# Designing a nanobody against a bacterial HMA domain-containing protein

The target, a bacterial HMA domain-containing protein: MSTTSRIDLPAEGLTCAGDAPVLARKLEKLCGVVEAHVNPMTEIAYVDFEPGLFSVGEAVEVIRAFGCRTLGDGGTRRES

The starting nanobody, numbered sequentially along its chain: EVQLVESGGGLVQAGGSLRLSCVASGITLEDDLLAWYRQPPGNERDWVATIFEDHTRYADSVKGRFTVSRDNAKNTLYLQMNSLEPEDTATYYCWDADNRIWGQGTLVTVSS

Predicted starting complex, target first:
């Protein structure tokens, strides 16, 4: 039985609504992600994940590589 | 061994053009999210452009002047830089988000 948790990550700087589905598909390919949605109006990525497999830092890196800013700048990565 | 190697940097006059290359070995770029970043002297690394599938995105500061592309047969990511300005001076890095690997960087210096 898997446990699913949710995190909301800012994806600020989406300039075209068509880019939101592309970012969501890329987030869904990350290890431990069950489902992801990106709302271009709120500019937030909603990520459902398995805690033992998922790294917030990887999701942040994807969002930044997509050219977006995220509120997790320097402070929200779960790294030990 | 897996690595990304940038090349094509150098000294160029304002208004000139350069094409940067990022050649991958040990991995395949075809389906990856790929990006170019640049680090101006004394500053943080800034996002420049991204390509994923057929989607491309550009920072506002380079839109209309830079073009990112990929040649899957050569396993190479390109950045075509036109109408270069002194403010484009930086070390340029390629990034593969899927494999989480950076290249070593190639320096571009734009003189006026």
């Amino acid at each position: 039985m898997s446990t699913t948790s949710r995190i909301d990550l800012p994806a600020e700087g989406l300039t075209c609504a068509g880019d939101a589905p592309v970012l969501a598909r890329k987030l869904e390919k990350l290890c431990g992600v069950v489902e992801a949605h990106v709302n271009p109006m709120t500019e937030i990525a909603y990520v459902d994940f398995e805690p033992g497999l998922f790294s917030v830092g990887e999701a942040v890196e994807v969002i930044r590589a997509f050219g977006c800013r995220t509120l997790g700048d320097g402070g929200t990565r779960r790294e030990s | 061994e897996v690595q990304l190697v940038e090349s094509g940097g150098g000294l160029v006059q304002a208004g000139g053009s350069l094409r940067l290359s990022c050649v991958a070995s040990g991995i395949t770029l075809e389906d990856d999210l790929l990006a170019w970043y640049r680090q101006p002297p004394g500053n943080e690394r800034d996002w420049v452009a991204t390509i994923f599938e057929d989607h491309t995105r550009y920072a506002d500061s380079v839109k209309g002047r830079f073009t990112v592309s990929r040649d899957n047969a050569k396993n190479t990511l390109y950045l075509q830089m036109n109408s270069l300005e002194p403010e484009d001076t930086a070390t340029y890095y390629c990034w593969d988000a899927d494999n989480r690997i950076w290249g070593q960087g190639t320096l571009v210096t734009v003189s006026s």

All structures and binding outcomes here are computer predictions, not laboratory measurements.

## H55K and D98E

The first mutant makes two replacements in the binder. His55, in CDR2, rests against the target's Val22, and Asp98, in CDR3, forms a salt bridge with the target's Lys26.

The mutant scores below the starting design, which remains our working design. No reliable pose emerges, so there are no new contacts to inspect. Glutamate keeps aspartate's charge but reaches farther, while lysine trades a compact ring for a flexible cation. Either could be responsible.

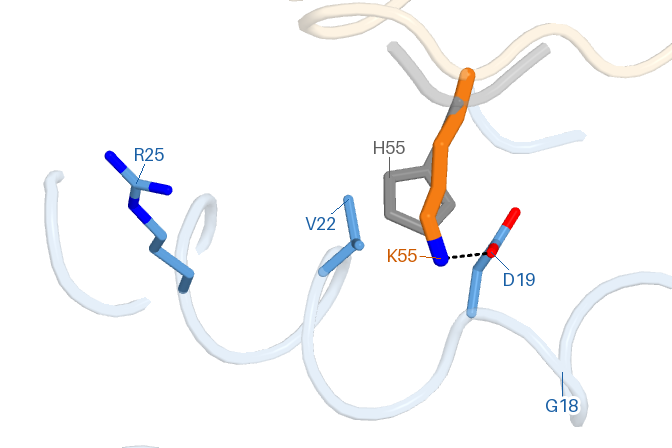
H55K near the target's Asp19, Val22 and Arg25, with the old side chain in gray, the new one in orange and target residues in blue. Each close-up shows one of several predicted models, with close polar atoms joined by dashes; a bond that most other predictions lack is treated as absent in the text.

## L33I and R57K

In CDR1, Leu33 lies against the target's Lys26, Ala65 and Phe66. In CDR2, Arg57 hydrogen bonds to the target backbone at Gly13 and Phe66, leans on Asp19 and Phe66, and forms a salt bridge with Asp19.

Together the replacements give a predicted loss, and the placement of the binder becomes uncertain. Both look conservative, but isoleucine branches closer to the backbone, and lysine lacks the flat guanidinium group that lets arginine donate hydrogen bonds in several directions.

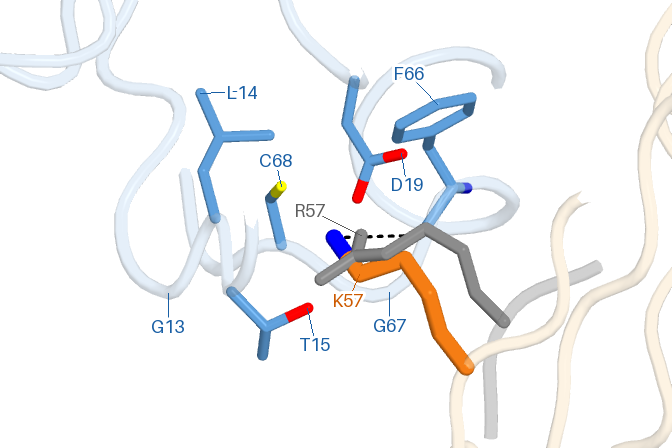
R57K beside the target's Gly13, Asp19 and Phe66.

## T50F and R57L

Thr50, in CDR2, hydrogen bonds to the backbone of the target's Ala65 and touches Phe66. It becomes aromatic, while Arg57, the partner of Asp19, becomes aliphatic.

This mutant is predicted to bind worse and has no dependable pose. Leucine cannot make arginine's polar bonds, and phenylalanine may be too large for position 50. We cannot separate the two effects.

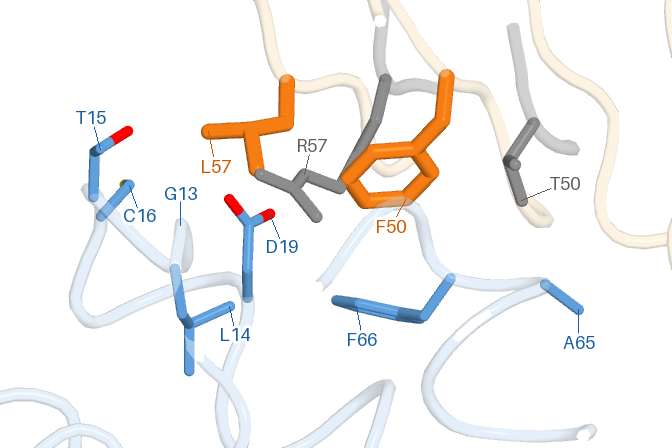
T50F and R57L with the target's Gly13, Asp19, Ala65 and Phe66.

## D98Y and R100N

Both CDR3 residues form salt bridges with the target: Asp98 with Lys26, and Arg100 with Glu58 and Glu61.

The pair of replacements is computed to be unfavorable, with no well-defined complex. Both new side chains are neutral, so lost charge pairing is a likely cause.

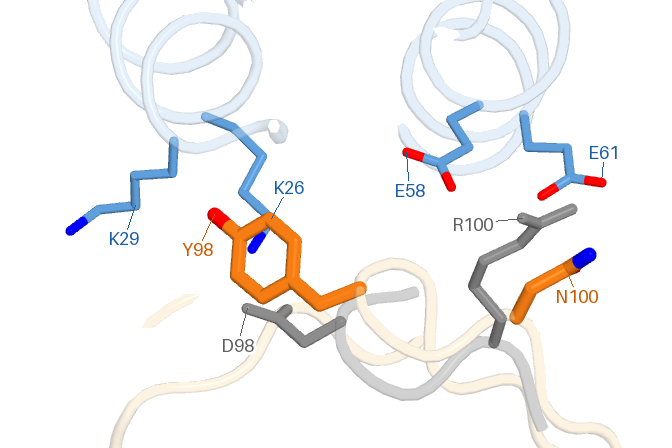
D98Y and R100N laid onto the earlier design's pose, near the target's Lys26, Glu58 and Glu61.

## H55R

Here the only replacement is at binder His55, the neighbor of the target's Val22.

Arginine is predicted to destabilize the complex, and its contacts cannot be assigned with confidence. As with lysine earlier, a long cation may fit poorly here, perhaps because the target's Arg25 is nearby.

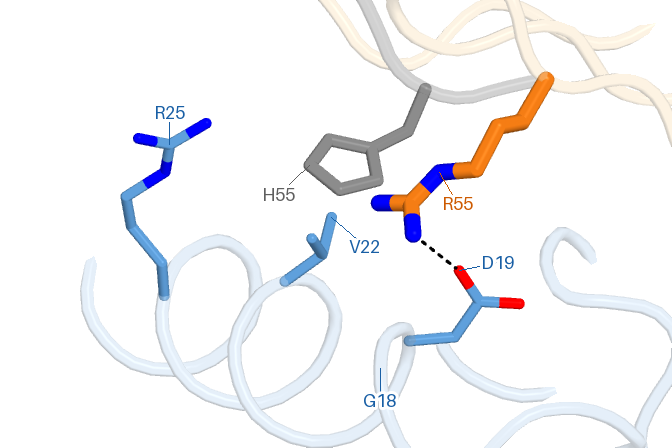
H55R near the target's Asp19, Val22 and Arg25.

## R57Q

Binder Arg57, which links the target's Asp19 with the backbone at Gly13 and Phe66, becomes glutamine.

The mutant scores below the working design and yields no trustworthy pose. Glutamine can donate hydrogen bonds, but it is shorter and uncharged. Polarity alone is apparently insufficient at this position.

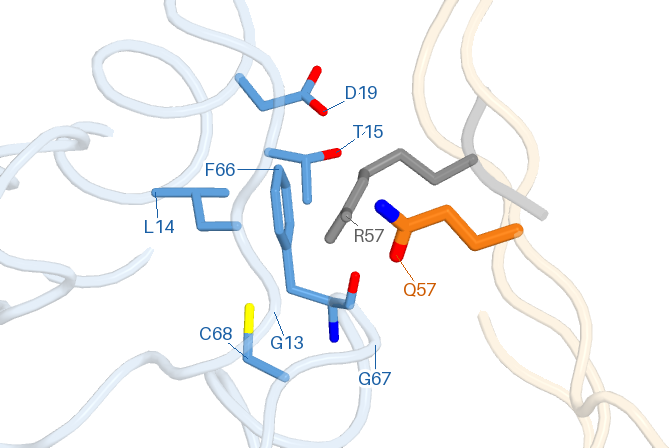
R57Q with the target's Gly13, Asp19 and Phe66.

## L33E

This replacement puts an acid in place of binder Leu33, which contacts the target's Lys26, Ala65 and Phe66.

The result is a predicted loss, without a settled binding mode, so the starting sequence is still the working design. Although Lys26 offers a positive charge, the surrounding surface is largely nonpolar, and stripping water from a carboxylate there is probably costly.

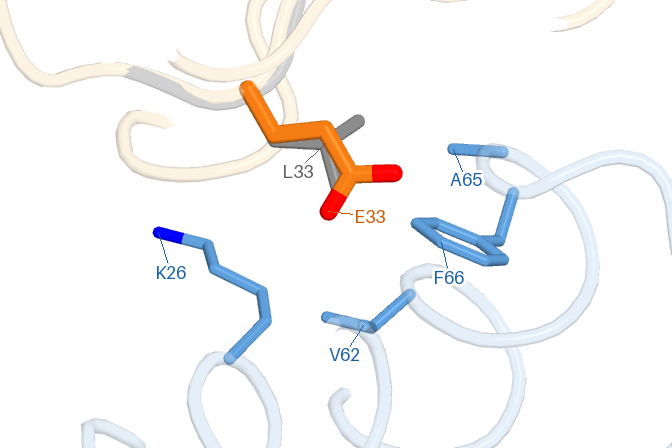
L33E laid onto the earlier design's pose, facing the target's Lys26, Val62, Ala65 and Phe66.

## F52L and R100K

Phe52, in CDR2, sits against the target's Val22 and Lys26. Arg100 lies along Glu58 and pairs with both Glu58 and Glu61.

The mutant is predicted to bind far better and becomes the working design. Leu52 keeps the old contacts and also reaches Phe66, while Lys100 preserves the salt bridges. A branched aliphatic side chain may fit this nonpolar patch more closely than a rigid ring, though neither replacement is tested alone.

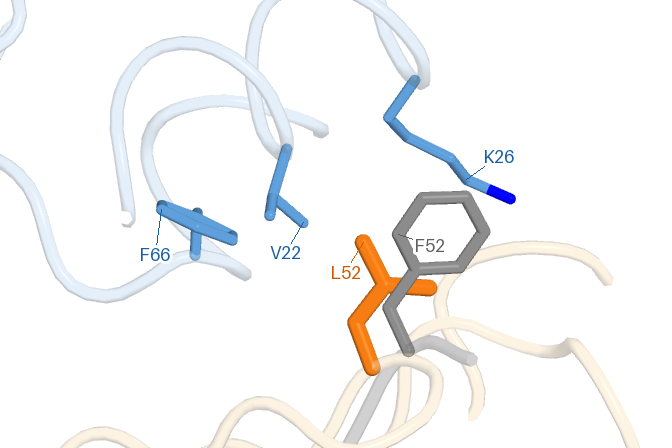
F52L among the target's Val22, Lys26 and Phe66.

## E53Y and D98Y

Two binder acids become tyrosines. Glu53, in CDR2, pairs with the target's Arg25 in the starting design, and Asp98 pairs with Lys26.

A large predicted loss follows, and the binder finds no convincing position. Both mutants containing Tyr98 lose ground, which suggests that Lys26 favors an acidic partner, but each carries a second replacement.

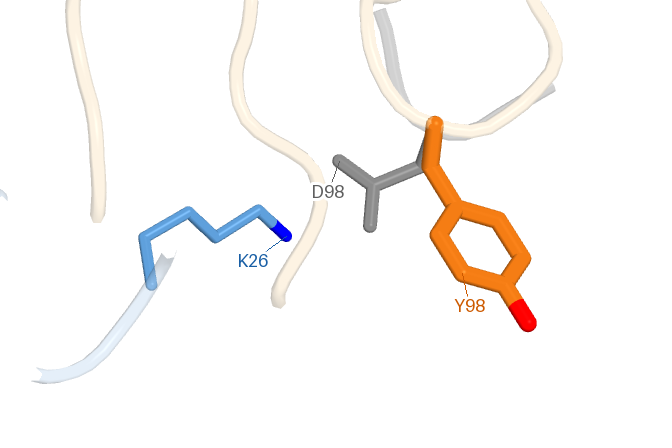
D98Y laid onto the earlier design's pose, beside the target's Lys26.

## D31G and A97N

These binder residues make only marginal contact. Asp31, in CDR1, grazes the target's Lys26, and Ala97, in CDR3, just reaches Ala65.

The combination is computed to be favorable, and we carry both replacements forward. Gly31 still only brushes Lys26, whereas Asn97 now rests against Ala65. The larger side chain may fill a small gap, though glycine's backbone freedom could also contribute.

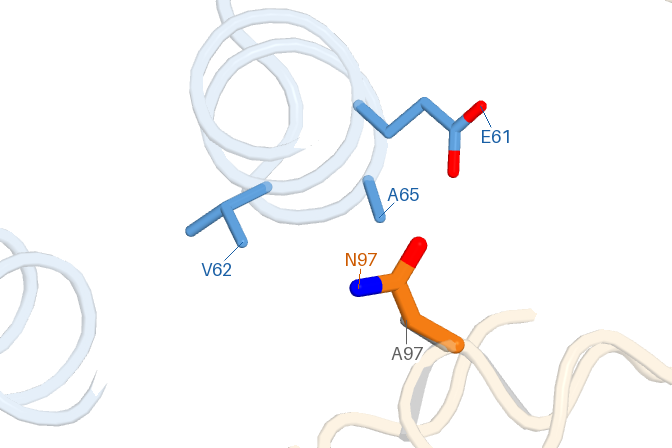
A97N near the target's Glu61, Val62 and Ala65.

## L33F

In the current working design, Leu33 touches the target's Lys26, Val62 and Ala65. Phenylalanine keeps the position hydrophobic and enlarges it.

This mutant scores far below the working design. Phe33 retains those neighbors and adds Phe66, but binder Arg57 loses a hydrogen bond that it makes in the working design to the backbone of the target's Gly67. The ring may push the partners slightly out of register. An added contact need not improve the overall fit.

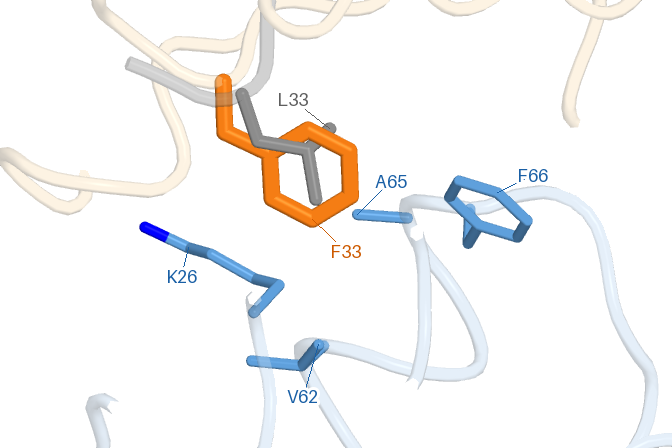
L33F with the target's Lys26, Val62, Ala65 and Phe66.

## A35I and L52S

Ala35, in CDR1, lies at the edge of contact with the target's Ala65, and Leu52 covers Val22, Lys26 and Phe66. One side chain grows while the other shrinks.

The pair is predicted to destabilize the complex strongly, leaving no credible pose. Serine probably leaves the nonpolar patch uncovered, and isoleucine may crowd its surroundings.

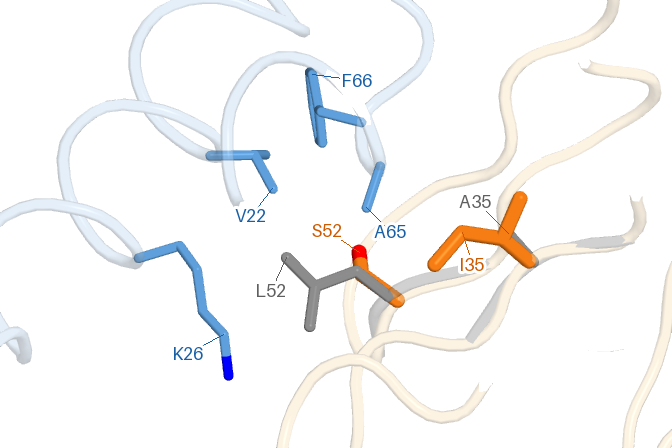
A35I and L52S laid onto the earlier design's pose, near the target's Val22, Lys26, Ala65 and Phe66.

## L52R and R57K

Binder Leu52, against the target's Val22, Lys26 and Phe66, becomes arginine. Arg57, bonded to Asp19 and the backbone of Gly13, Phe66 and Gly67, becomes lysine.

The mutant is predicted to bind much worse, and its orientation is unresolved. Arg52 would bring positive charge close to Lys26, while Lys57 is unlikely to reproduce arginine's hydrogen bond network.

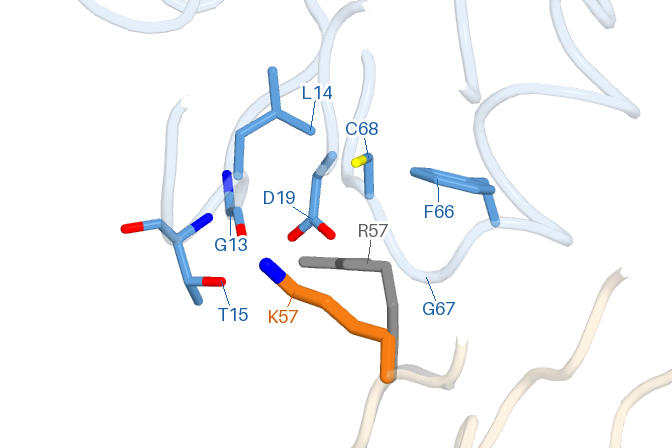
R57K laid onto the earlier design's pose, with the target's Gly13, Asp19, Phe66 and Gly67.

## G31D and E53R

Binder Gly31, which skims the target's Lys26, returns to aspartate. Glu53, now only in faint contact with Arg25 and Lys29, reverses its charge.

The mutant scores about level with the working design, which we keep. Asp31 remains marginal, Arg53 has no lasting target partner, and Leu52 loses contact with Phe66. Both positions seem tolerant, unless their effects cancel. This hints that Asn97 supplies the earlier predicted gain, without proving it.

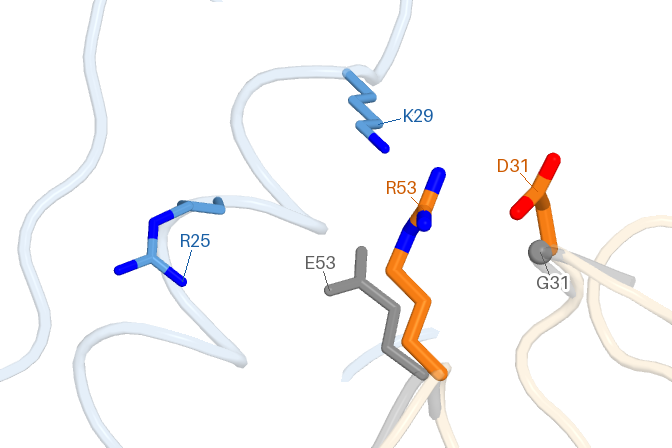
G31D and E53R, with the target's Arg25 and Lys29.

## H55R and K100Y

His55 of the binder touches the target's Val22, and Lys100 forms salt bridges with Glu58 and Glu61.

Replacing both is computed to be highly unfavorable, and no clear pose results. H55R alone already gives a predicted loss in the starting design, so we cannot tell how much comes from removing the charge at position 100.

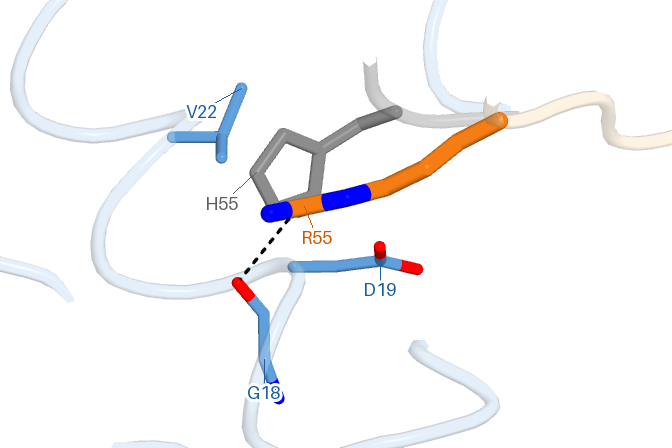
H55R near the target's Gly18, Asp19 and Val22.

## T50V

Binder Thr50 hydrogen bonds to the backbone of the target's Ala65 and contacts Phe66. Valine has nearly the same shape, with a methyl group in place of the hydroxyl.

The replacement is predicted to stabilize the complex and joins the working design. Val50 keeps the Phe66 contact and gives up the hydrogen bond. Meanwhile the binder's framework Trp47 regains a hydrogen bond to the Ala65 backbone, and the backbone of Gly31 gains one to the target's Lys26. A small nonpolar group probably suits Phe66, with Trp47 making the hydroxyl dispensable.

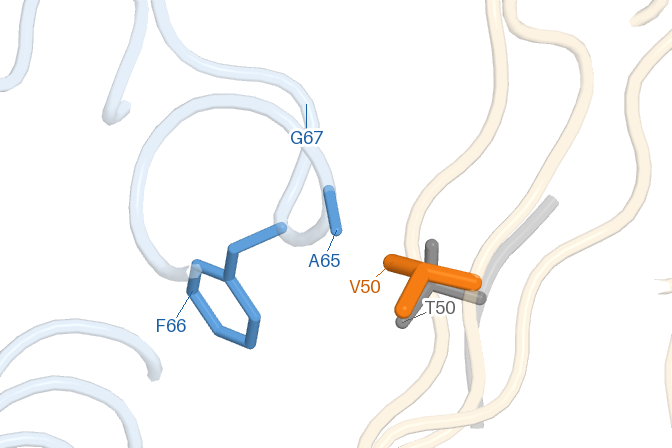
T50V beside the target's Ala65, Phe66 and Gly67.

## R57Q with Val50 in place

Glutamine now replaces Arg57 in the updated working design, where the arginine engages the target's Asp19 and the backbone of Gly13, Phe66 and Gly67.

The predicted loss is large, and no reliable complex forms in the model. The improvements elsewhere do not appear to compensate for losing arginine's reach, charge and hydrogen bonds.

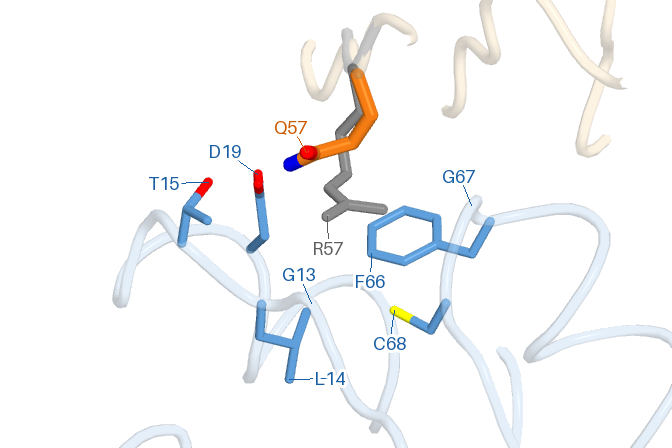
R57Q laid onto the earlier design's pose, near the target's Gly13, Asp19, Phe66 and Gly67.

## V50W

Binder Val50, which sits against the target's Phe66, becomes tryptophan.

The mutant scores far below the working design and cannot be placed with confidence. The site probably has room only for a small side chain, which would also fit the earlier result with Phe50.

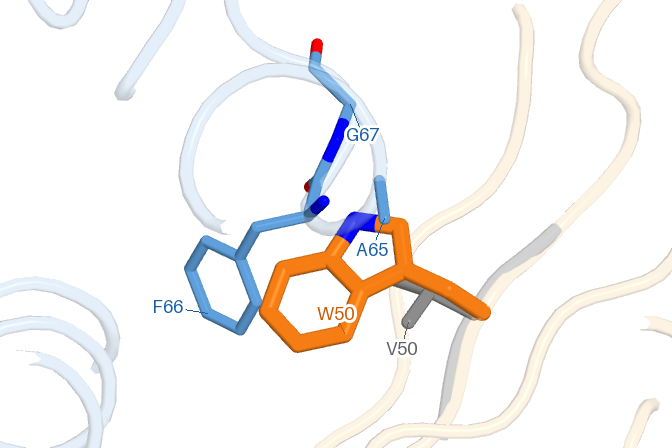
V50W laid onto the earlier design's pose, beside the target's Ala65, Phe66 and Gly67.

## The resulting design

The best design carries D31G, T50V, F52L, A97N and R100K. It has a confidently modelled interface and is predicted to bind far better than the starting nanobody.

Its sequence: EVQLVESGGGLVQAGGSLRLSCVASGITLEGDLLAWYRQPPGNERDWVAVILEDHTRYADSVKGRFTVSRDNAKNTLYLQMNSLEPEDTATYYCWDNDNKIWGQGTLVTVSS

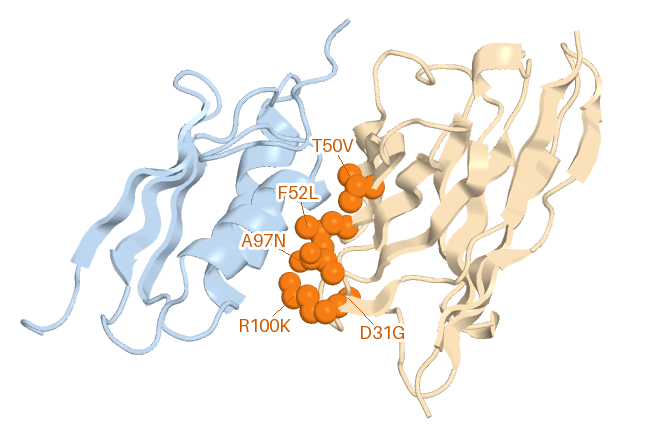
The whole final complex, with the target in pale blue, the binder in pale orange and the side chains that differ from the start as orange spheres.

## What this target wants from a binder

The predictions favor modestly sized hydrophobic side chains over the target's Val22, Val62, Ala65, Phe66 and the adjoining Lys26. Binder Leu33, Val50 and Leu52 provide these, supported by Trp47 at Ala65, Phe66 and Gly67, and by Asn97 at Ala65.

Among polar contacts, the clearest preference is for arginine at binder position 57, pairing with the target's Asp19 and bonding to the backbone at Gly13, Phe66 and Gly67. Histidine suits position 55, where it finally contacts Val22 and hydrogen bonds to Asp19. The models also favor Asp98 opposite Lys26 and a positive charge at 100 opposite Glu58 and Glu61, although that evidence comes from paired replacements. Positions 31 and 53 appear more forgiving, even though both bond to the target in the final model.

The predictions argue against large rings at binder positions 33 and 50, an acid at 33, long cations at 55 and giving up Arg57. With less certainty, they also disfavor polar or charged residues at 52 and neutral ones at 98 and 100.